The target is a helix-turn-helix domain-containing protein from Escherichia.

Target sequence: MSDNNIIGIGEVARMFGVHRQTITKWLDSIPGFPQPFTPQVKGLHQKWYKHEITEYMERNKTRKSGRTTTDNI

Starting minibinder sequence: MSIEEIVIEIFERVGRKHGYRVSASVSDNGSPYFLEADVIIVDKESGIRIERRIYIPKSAKLAEDTIKDFFADVVPTIMAEKAKRLSQ

The predicted pose of the binder on its target:
């Protein structure tokens, strides 16, 4: 994967344009939000593979799957 | 009110509490979870202007919490710029 880049919560927050505390809250409040691959242990920085964040941000955009319902349901 | 209108109202209200004028342009690109907002924030007292792009959950409760926390970053940013200008 060209996306072996590893990022911390500060960069995740910057990508979404939100406070880093918001990312912490979203981990518990948004089903399917990308989880850090690091253990959730006090003093251990949370890390993600950057591609997991970018793929999540793009996966639900209308253009890709928006042809959604062609019928009138 | 649409969720977009709710989000705009929250930006304006929370910004106004801090003495800021906020112009928010909110886009729904089909995501079931997020809106994208382009915001311009002007501190009325100093005229300092910043621009931000931010993802906002499509839940009014999560949106309000997200926007309040967002301003927790904006306030010190504007304060630092005000202090910088006074030291020049």
């Amino acid at each position: 994967m060209s996306d072996n880049n590893i990022i911390g919560i500060g960069e995740v927050a910057r990508m979404f344009g939100v406070h880093r505390q918001t990312i912490t809250k979203w981990l518990d409040s948004i089903p399917g939000f990308p989880q850090p691959f690091t253990p959730q242990v006090k003093g251990l920085h949370q890390k993600w593979y950057k591609h997991e964040i970018t793929e999540y941000m793009e996966r639900n955009k209308t253009r890709k799957s928006g042809r959604t319902t062609t019928d009138n349901i | 009110m649409s969720i977009e209108e709710i989000v705009i109202e929250i930006f304006e209200r929370v910004g106004r509490k801090h003495g800021y004028r906020v112009s928010a342009s909110v886009s729904d690109n089909g995501s079931p979870y997020f809106l994208e907002a382009d915001v311009i924030i002007v501190d009325k007292e100093s005229g300092i202007r910043i621009e931000r792009r931010i993802y906002i959950p499509k839940s009014a409760k999560l949106a309000e919490d997200t926007i309040k926390d967002f301003f927790a970053d904006v306030v010190p940013t504007i304060m630092a710029e005000k202090a910088k200008r006074l030291s020049q």

All structures and effects described here were computed, and none rests on a binding measurement.

For the binder's Tyr55Trp variant, the predicted strength of binding grew. Tyr55, in the third strand, had formed a backbone hydrogen bond with target Phe16 and rested against Phe16 and Met57. Tryptophan kept these contacts and also reached target Asn60 and Lys61, probably because its larger ring covered more of the surface. This variant became the reference, the design on which further changes were made and judged.

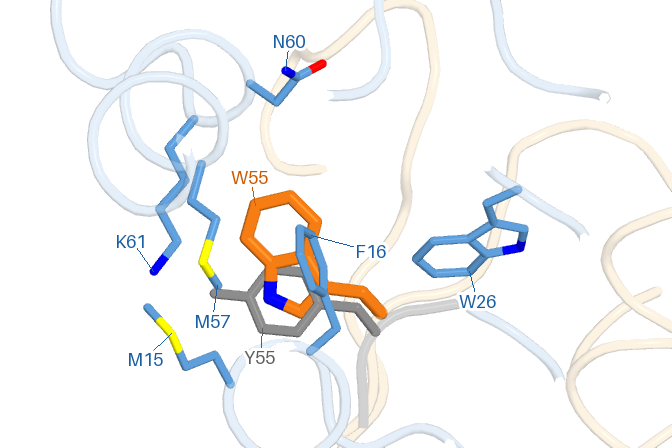
Tyr55Trp near target Phe16, Met57, Asn60 and Lys61, with the old side chain gray, the new one orange and target residues blue. Each close-up shows one of several predicted models, with close polar atoms joined by dashes; only those that persist from model to model count as bonds in the text.

Ser23Arg/Arg53His/Asp69Glu, applied to the reference, yielded a tighter predicted binder. In the second helix, the longer Glu69 preserved aspartate's contact with target His19, hydrogen bond to Thr22 and salt bridge to Lys25, while also lying against that lysine. Binder Arg23 only grazed target Asn72, and position 53 remained marginal. No single change could be credited, and all three were carried forward.

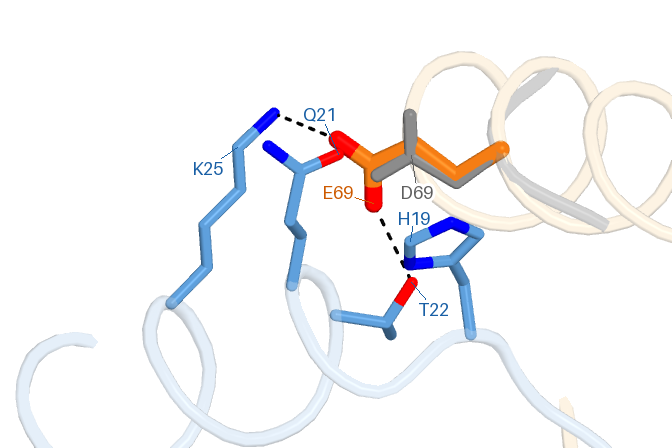
Asp69Glu near target His19, Thr22 and Lys25, with the old binder laid onto the new pose.

For Tyr33Asp, predicted binding was about steady. The binder's loop tyrosine had touched target Ile30 and Pro31, whereas aspartate reached only Ile30. Small gains elsewhere may have compensated, or the ring may have contributed little. The reference was unchanged.

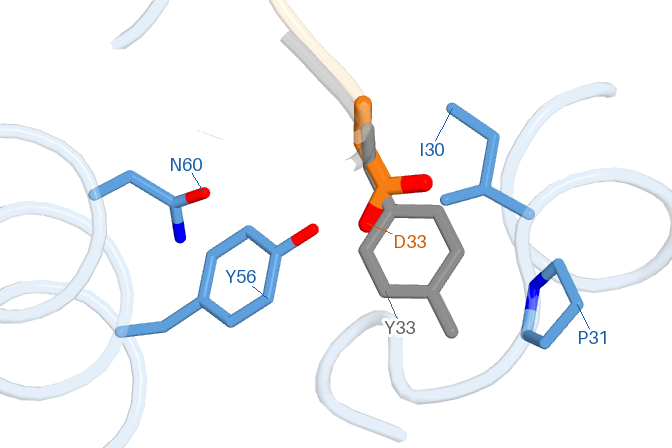
Tyr33Asp beside target Ile30 and Pro31.

For the Val26Tyr/Glu36Arg/Asp73Gly variant, the computed strength of binding shrank sharply. Binder Tyr26 merely brushed target Gly66 and Arg67, Arg36 brought a positive charge against target Lys61, and Gly73 gave up aspartate's contact with target His19. Charge repulsion and glycine's tendency to weaken a helix were plausible causes, though they were not separated. The variant was dropped.

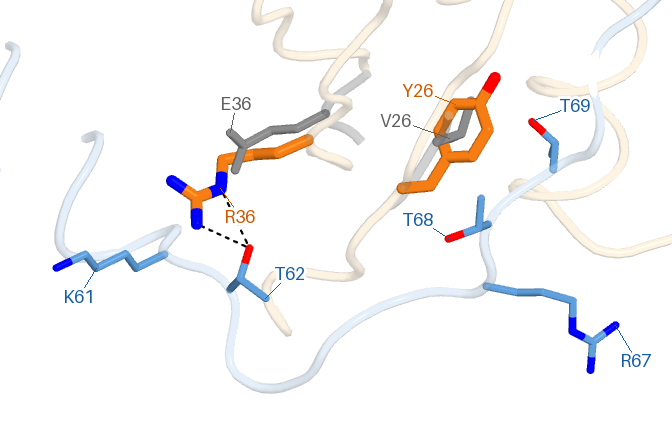
Val26Tyr and Glu36Arg near target Lys61, Arg67 and Thr68.

Glu4Leu/Ile8Gly/Glu12Leu/Ile54Ala gave a binder expected to hold the target more tightly. Positions 4, 8 and 12 of the first helix had made no lasting target contact. Now Leu4 lay against target Gly66, Arg67 and Thr68, and Leu12 against Thr70, Asp71 and Asn72, with Gly8 just skimming Thr70. Binder Val22 gained a backbone hydrogen bond with target Asn72, while Ala54 kept target Gly17 but lost Val18. The leucines may have offered a nonpolar bed for the target's C-terminal stretch, although no change was tested alone. This variant became the reference.

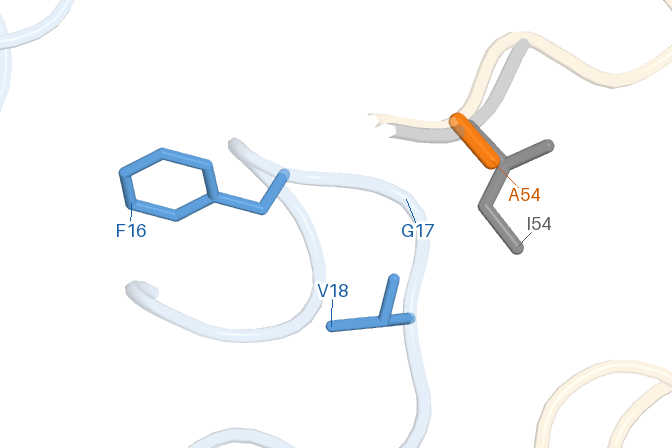
Ile54Ala beside target Phe16, Gly17 and Val18.

For Thr66Leu, modelled binding was lower. Threonine, in the binder's second helix, had touched target Thr22, and leucine added Val18 and Trp26. However, binder Glu69 lost its contact with target His19 and its hydrogen bond to the Thr22 backbone, and binder Phe34 lost target Phe33. The extra bulk apparently disturbed the surrounding fit, so threonine was retained.

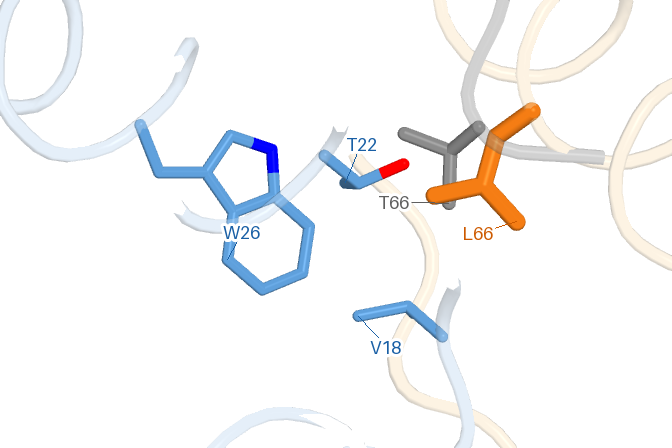
Thr66Leu among target Val18, Thr22 and Trp26.

For the Phe34Glu variant, the predicted strength of binding fell steeply. Phenylalanine, in the binder's second strand, had nestled among target Trp26, Ile30, Phe33 and Tyr56. Glutamate kept only Tyr56, to which it hydrogen-bonded, and the binder's neighbouring loop lost backbone bonds to target Thr62 and Arg63. A carboxylate is costly to remove from water and was probably a poor match for this hydrophobic patch. Phe34 stayed.

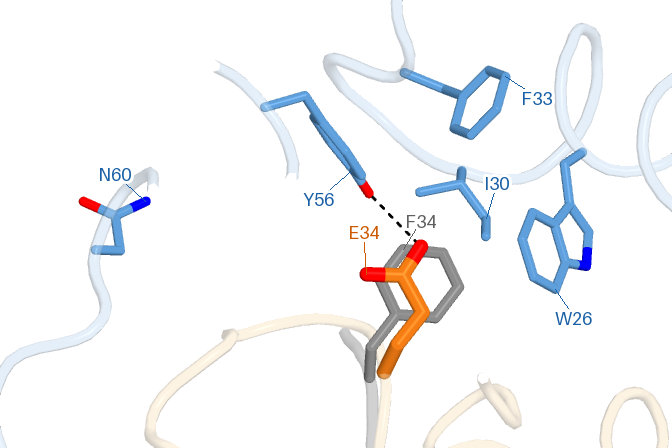
Phe34Glu facing target Trp26, Ile30, Phe33 and Tyr56.

Asp28Tyr yielded a binder predicted to be roughly equivalent to the reference. Aspartate, in the first strand, had paired its backbone with target Ser65 and Gly66, and tyrosine kept the Ser65 bond. Contacts elsewhere shifted in both directions. Because this position bonded through its main chain, the side chain may have mattered little. The change was not adopted.

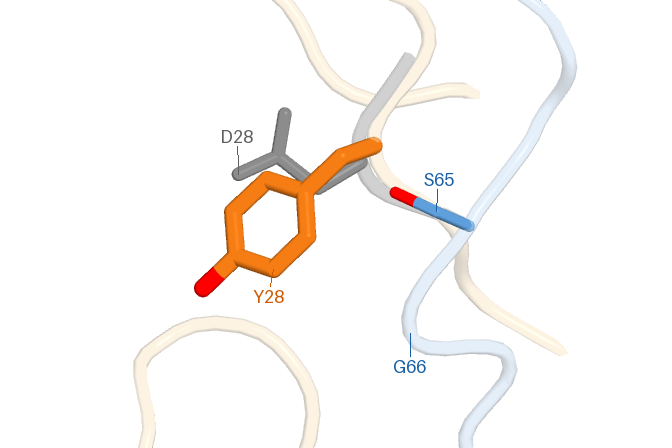
Asp28Tyr alongside target Ser65 and Gly66.

For Arg21Ser/Ala24Asp/Asn29Gln/Tyr33Thr, computed binding was lower. Binder Ser21 gave up arginine's close contact with target Asn72 and Ile73, and the backbone bond at position 24 moved from target Thr70 to Thr69. Gln29 hydrogen-bonded to target Ser65 but lacked asparagine's backbone bonds with Thr62 and Arg63, while Thr33 lost target Pro31. Together these differences suggested a poorer alignment of the two chains, and the reference stood.

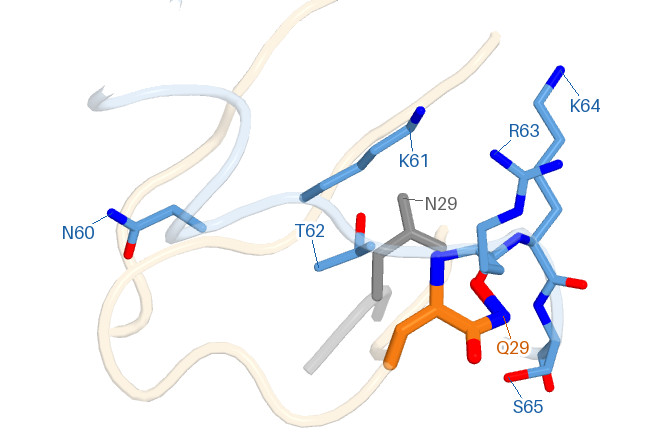
Asn29Gln near target Lys61, Thr62, Arg63 and Ser65.

For the Trp55Leu variant, the expected strength of binding shrank drastically. The complex could no longer be modelled reliably, so leucine's contacts were unknown. Tryptophan had spanned target Phe16, Met57, Asn60 and Lys61, and tyrosine had earlier served less well. The site therefore seemed to need a broad aromatic ring, beyond simple hydrophobicity. Trp55 was kept.

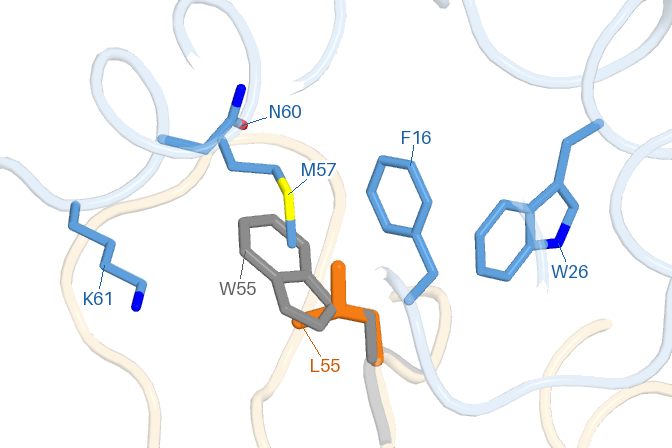
Trp55Leu, laid onto the earlier design's pose, near target Phe16, Met57, Asn60 and Lys61.

Leu4Lys/Asp28Glu/Phe34His/Glu69Gln produced a looser predicted binder. Binder Lys4 hydrogen-bonded to the target's Gly66 backbone but lost Arg67, and Glu28 kept its backbone bond to target Ser65 but not Gly66. His34 hydrogen-bonded to target Tyr56 but no longer reached Phe33. Neutral Gln69 traded the salt bridge to target Lys25 and the bonds to Thr22 for a bond to Gln21. The new polar contacts apparently did not repay these losses, and none of the changes was kept.

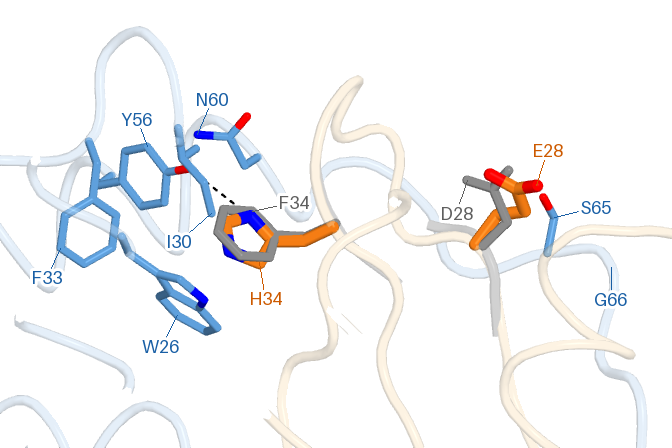
Phe34His and Asp28Glu with target Trp26, Ile30, Phe33, Tyr56, Ser65 and Gly66.

For Leu12His/Val26Ser/Glu36Gln, predicted binding was lower. Binder His12 kept leucine's partners and added hydrogen bonds to target Thr70 and Asp71, and Ser26 preserved the backbone bond with target Thr68. Gln36, however, could not maintain glutamate's salt bridge with target Lys61, and binder Leu4 slipped off target Gly66 and Thr68. Either loss might have outweighed the added bonds. The reference remained.

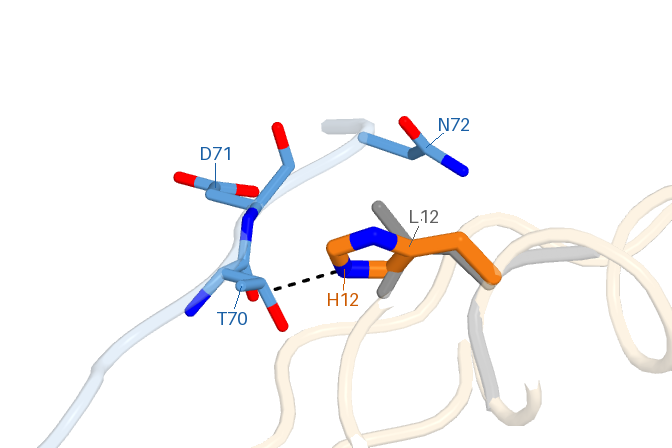
Leu12His beside target Thr70, Asp71 and Asn72.

For the Arg21Tyr/Glu36Leu/Ala54Arg variant, the computed strength of binding dropped greatly. No dependable arrangement of the complex emerged. The changes removed the binder arginine that had lain against target Asn72 and Ile73, eliminated the acid paired with target Lys61, and put a long, charged side chain where alanine had met target Gly17. Their separate effects could not be judged, and the variant was discarded.

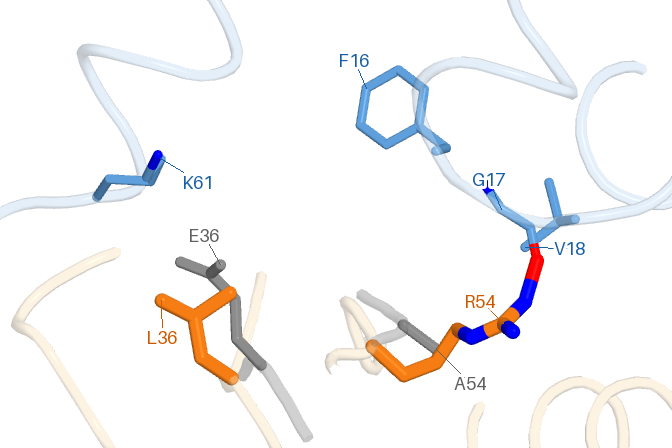
Ala54Arg and Glu36Leu with target Phe16, Gly17, Val18 and Lys61.

Phe34His/His53Arg/Glu69Asp gave a binder predicted to be looser than the reference. Binder His34 hydrogen-bonded to target Tyr56 but lost Ile30 and Phe33, and Arg53 placed a like charge near target Lys61. The shorter Asp69 kept the salt bridge to target Lys25 but not the hydrogen bonds to Thr22. Each change offered a possible explanation, and none was carried forward.

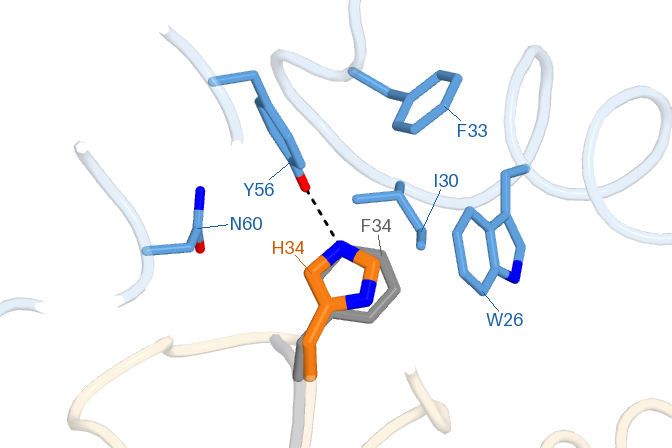
Phe34His facing target Trp26, Ile30, Phe33 and Tyr56.

For Ala54Glu, modelled binding was much lower. Both side chains touched target Gly17, and although binder Asn29 lost a backbone bond with target Arg63, the contacts did not explain so large an effect. Isoleucine had been accommodated here earlier, so charge beside the target's nonpolar Phe16, Gly17 and Val18 seemed a likelier cause than size alone. Alanine was retained.

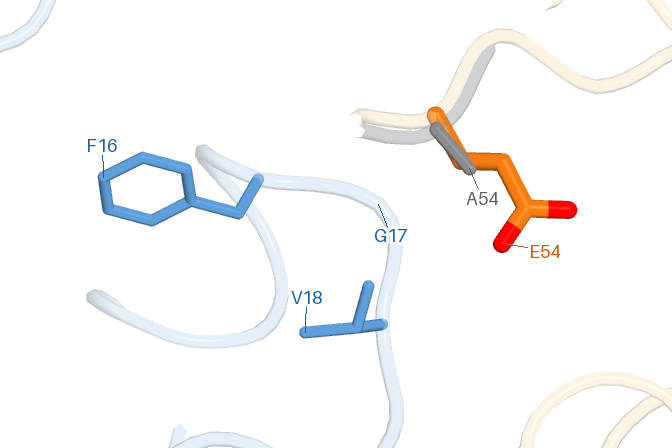
Ala54Glu next to target Phe16, Gly17 and Val18.

For the Leu12Val/Arg23Tyr/Ser31Thr/Tyr33Lys variant, the predicted strength of binding shrank. The shorter binder Val12 reached only target Asp71, and Tyr23 forfeited arginine's salt bridge to Asp71 and contacts with Thr69 and Ile73. Thr31 lost serine's hydrogen bond to target Asn60, and Lys33 lost target Pro31. A looser hold on the target's C-terminal stretch probably contributed, and the reference was left as it was.

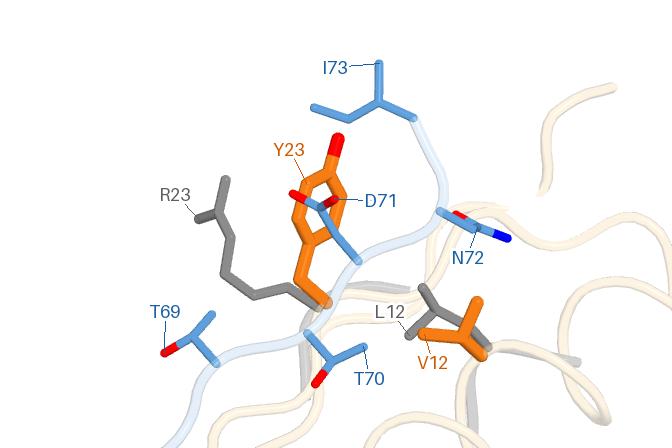
Arg23Tyr and Leu12Val along target Thr69, Thr70, Asp71, Asn72 and Ile73.

The best design overall carried Glu4Leu/Ile8Gly/Glu12Leu/Ser23Arg/Arg53His/Ile54Ala/Tyr55Trp/Asp69Glu. It was predicted to bind far better than the starting minibinder, with a confidently modelled interface.

Final sequence: MSILEIVGEIFLRVGRKHGYRVRASVSDNGSPYFLEADVIIVDKESGIRIERHAWIPKSAKLAEDTIKEFFADVVPTIMAEKAKRLSQ

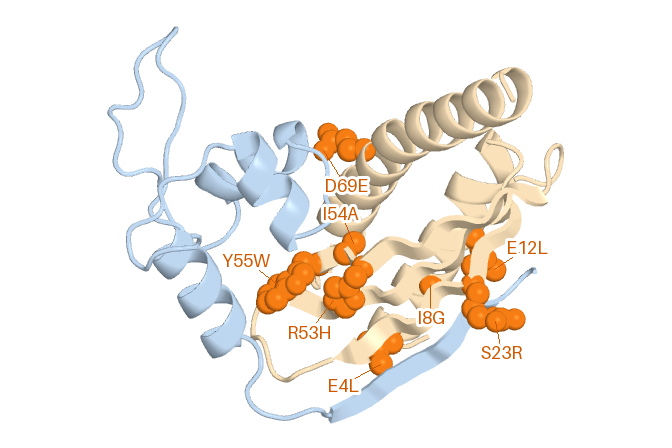
The whole final complex, with the target pale blue, the binder pale orange and side chains that differ from the start as orange spheres.

The predictions favored aromatic anchors on the binder: tryptophan at 55 against target Phe16, Met57, Asn60 and Lys61, and phenylalanine at 34 among target Trp26, Ile30, Phe33 and Tyr56. They also favored an uncharged residue such as alanine at 54 and the compact threonine at 66. With less certainty, since these changes came in groups, they favored leucines at 4 and 12 to support the target's C-terminal stretch as it paired with the binder's first strand. The same caution applied to the preferred charge pairs: binder Arg23 with target Asp71, binder Glu36 with target Lys61, and binder Glu69 with target Lys25. Binder positions 28 and 33 each tolerated a very different side chain. The predictions argued against charge at binder positions 34 and 54, leucine at 55 or 66 and, more tentatively, positive charge near target Lys61 or new hydrogen bonds gained at the expense of nonpolar contact and backbone pairing.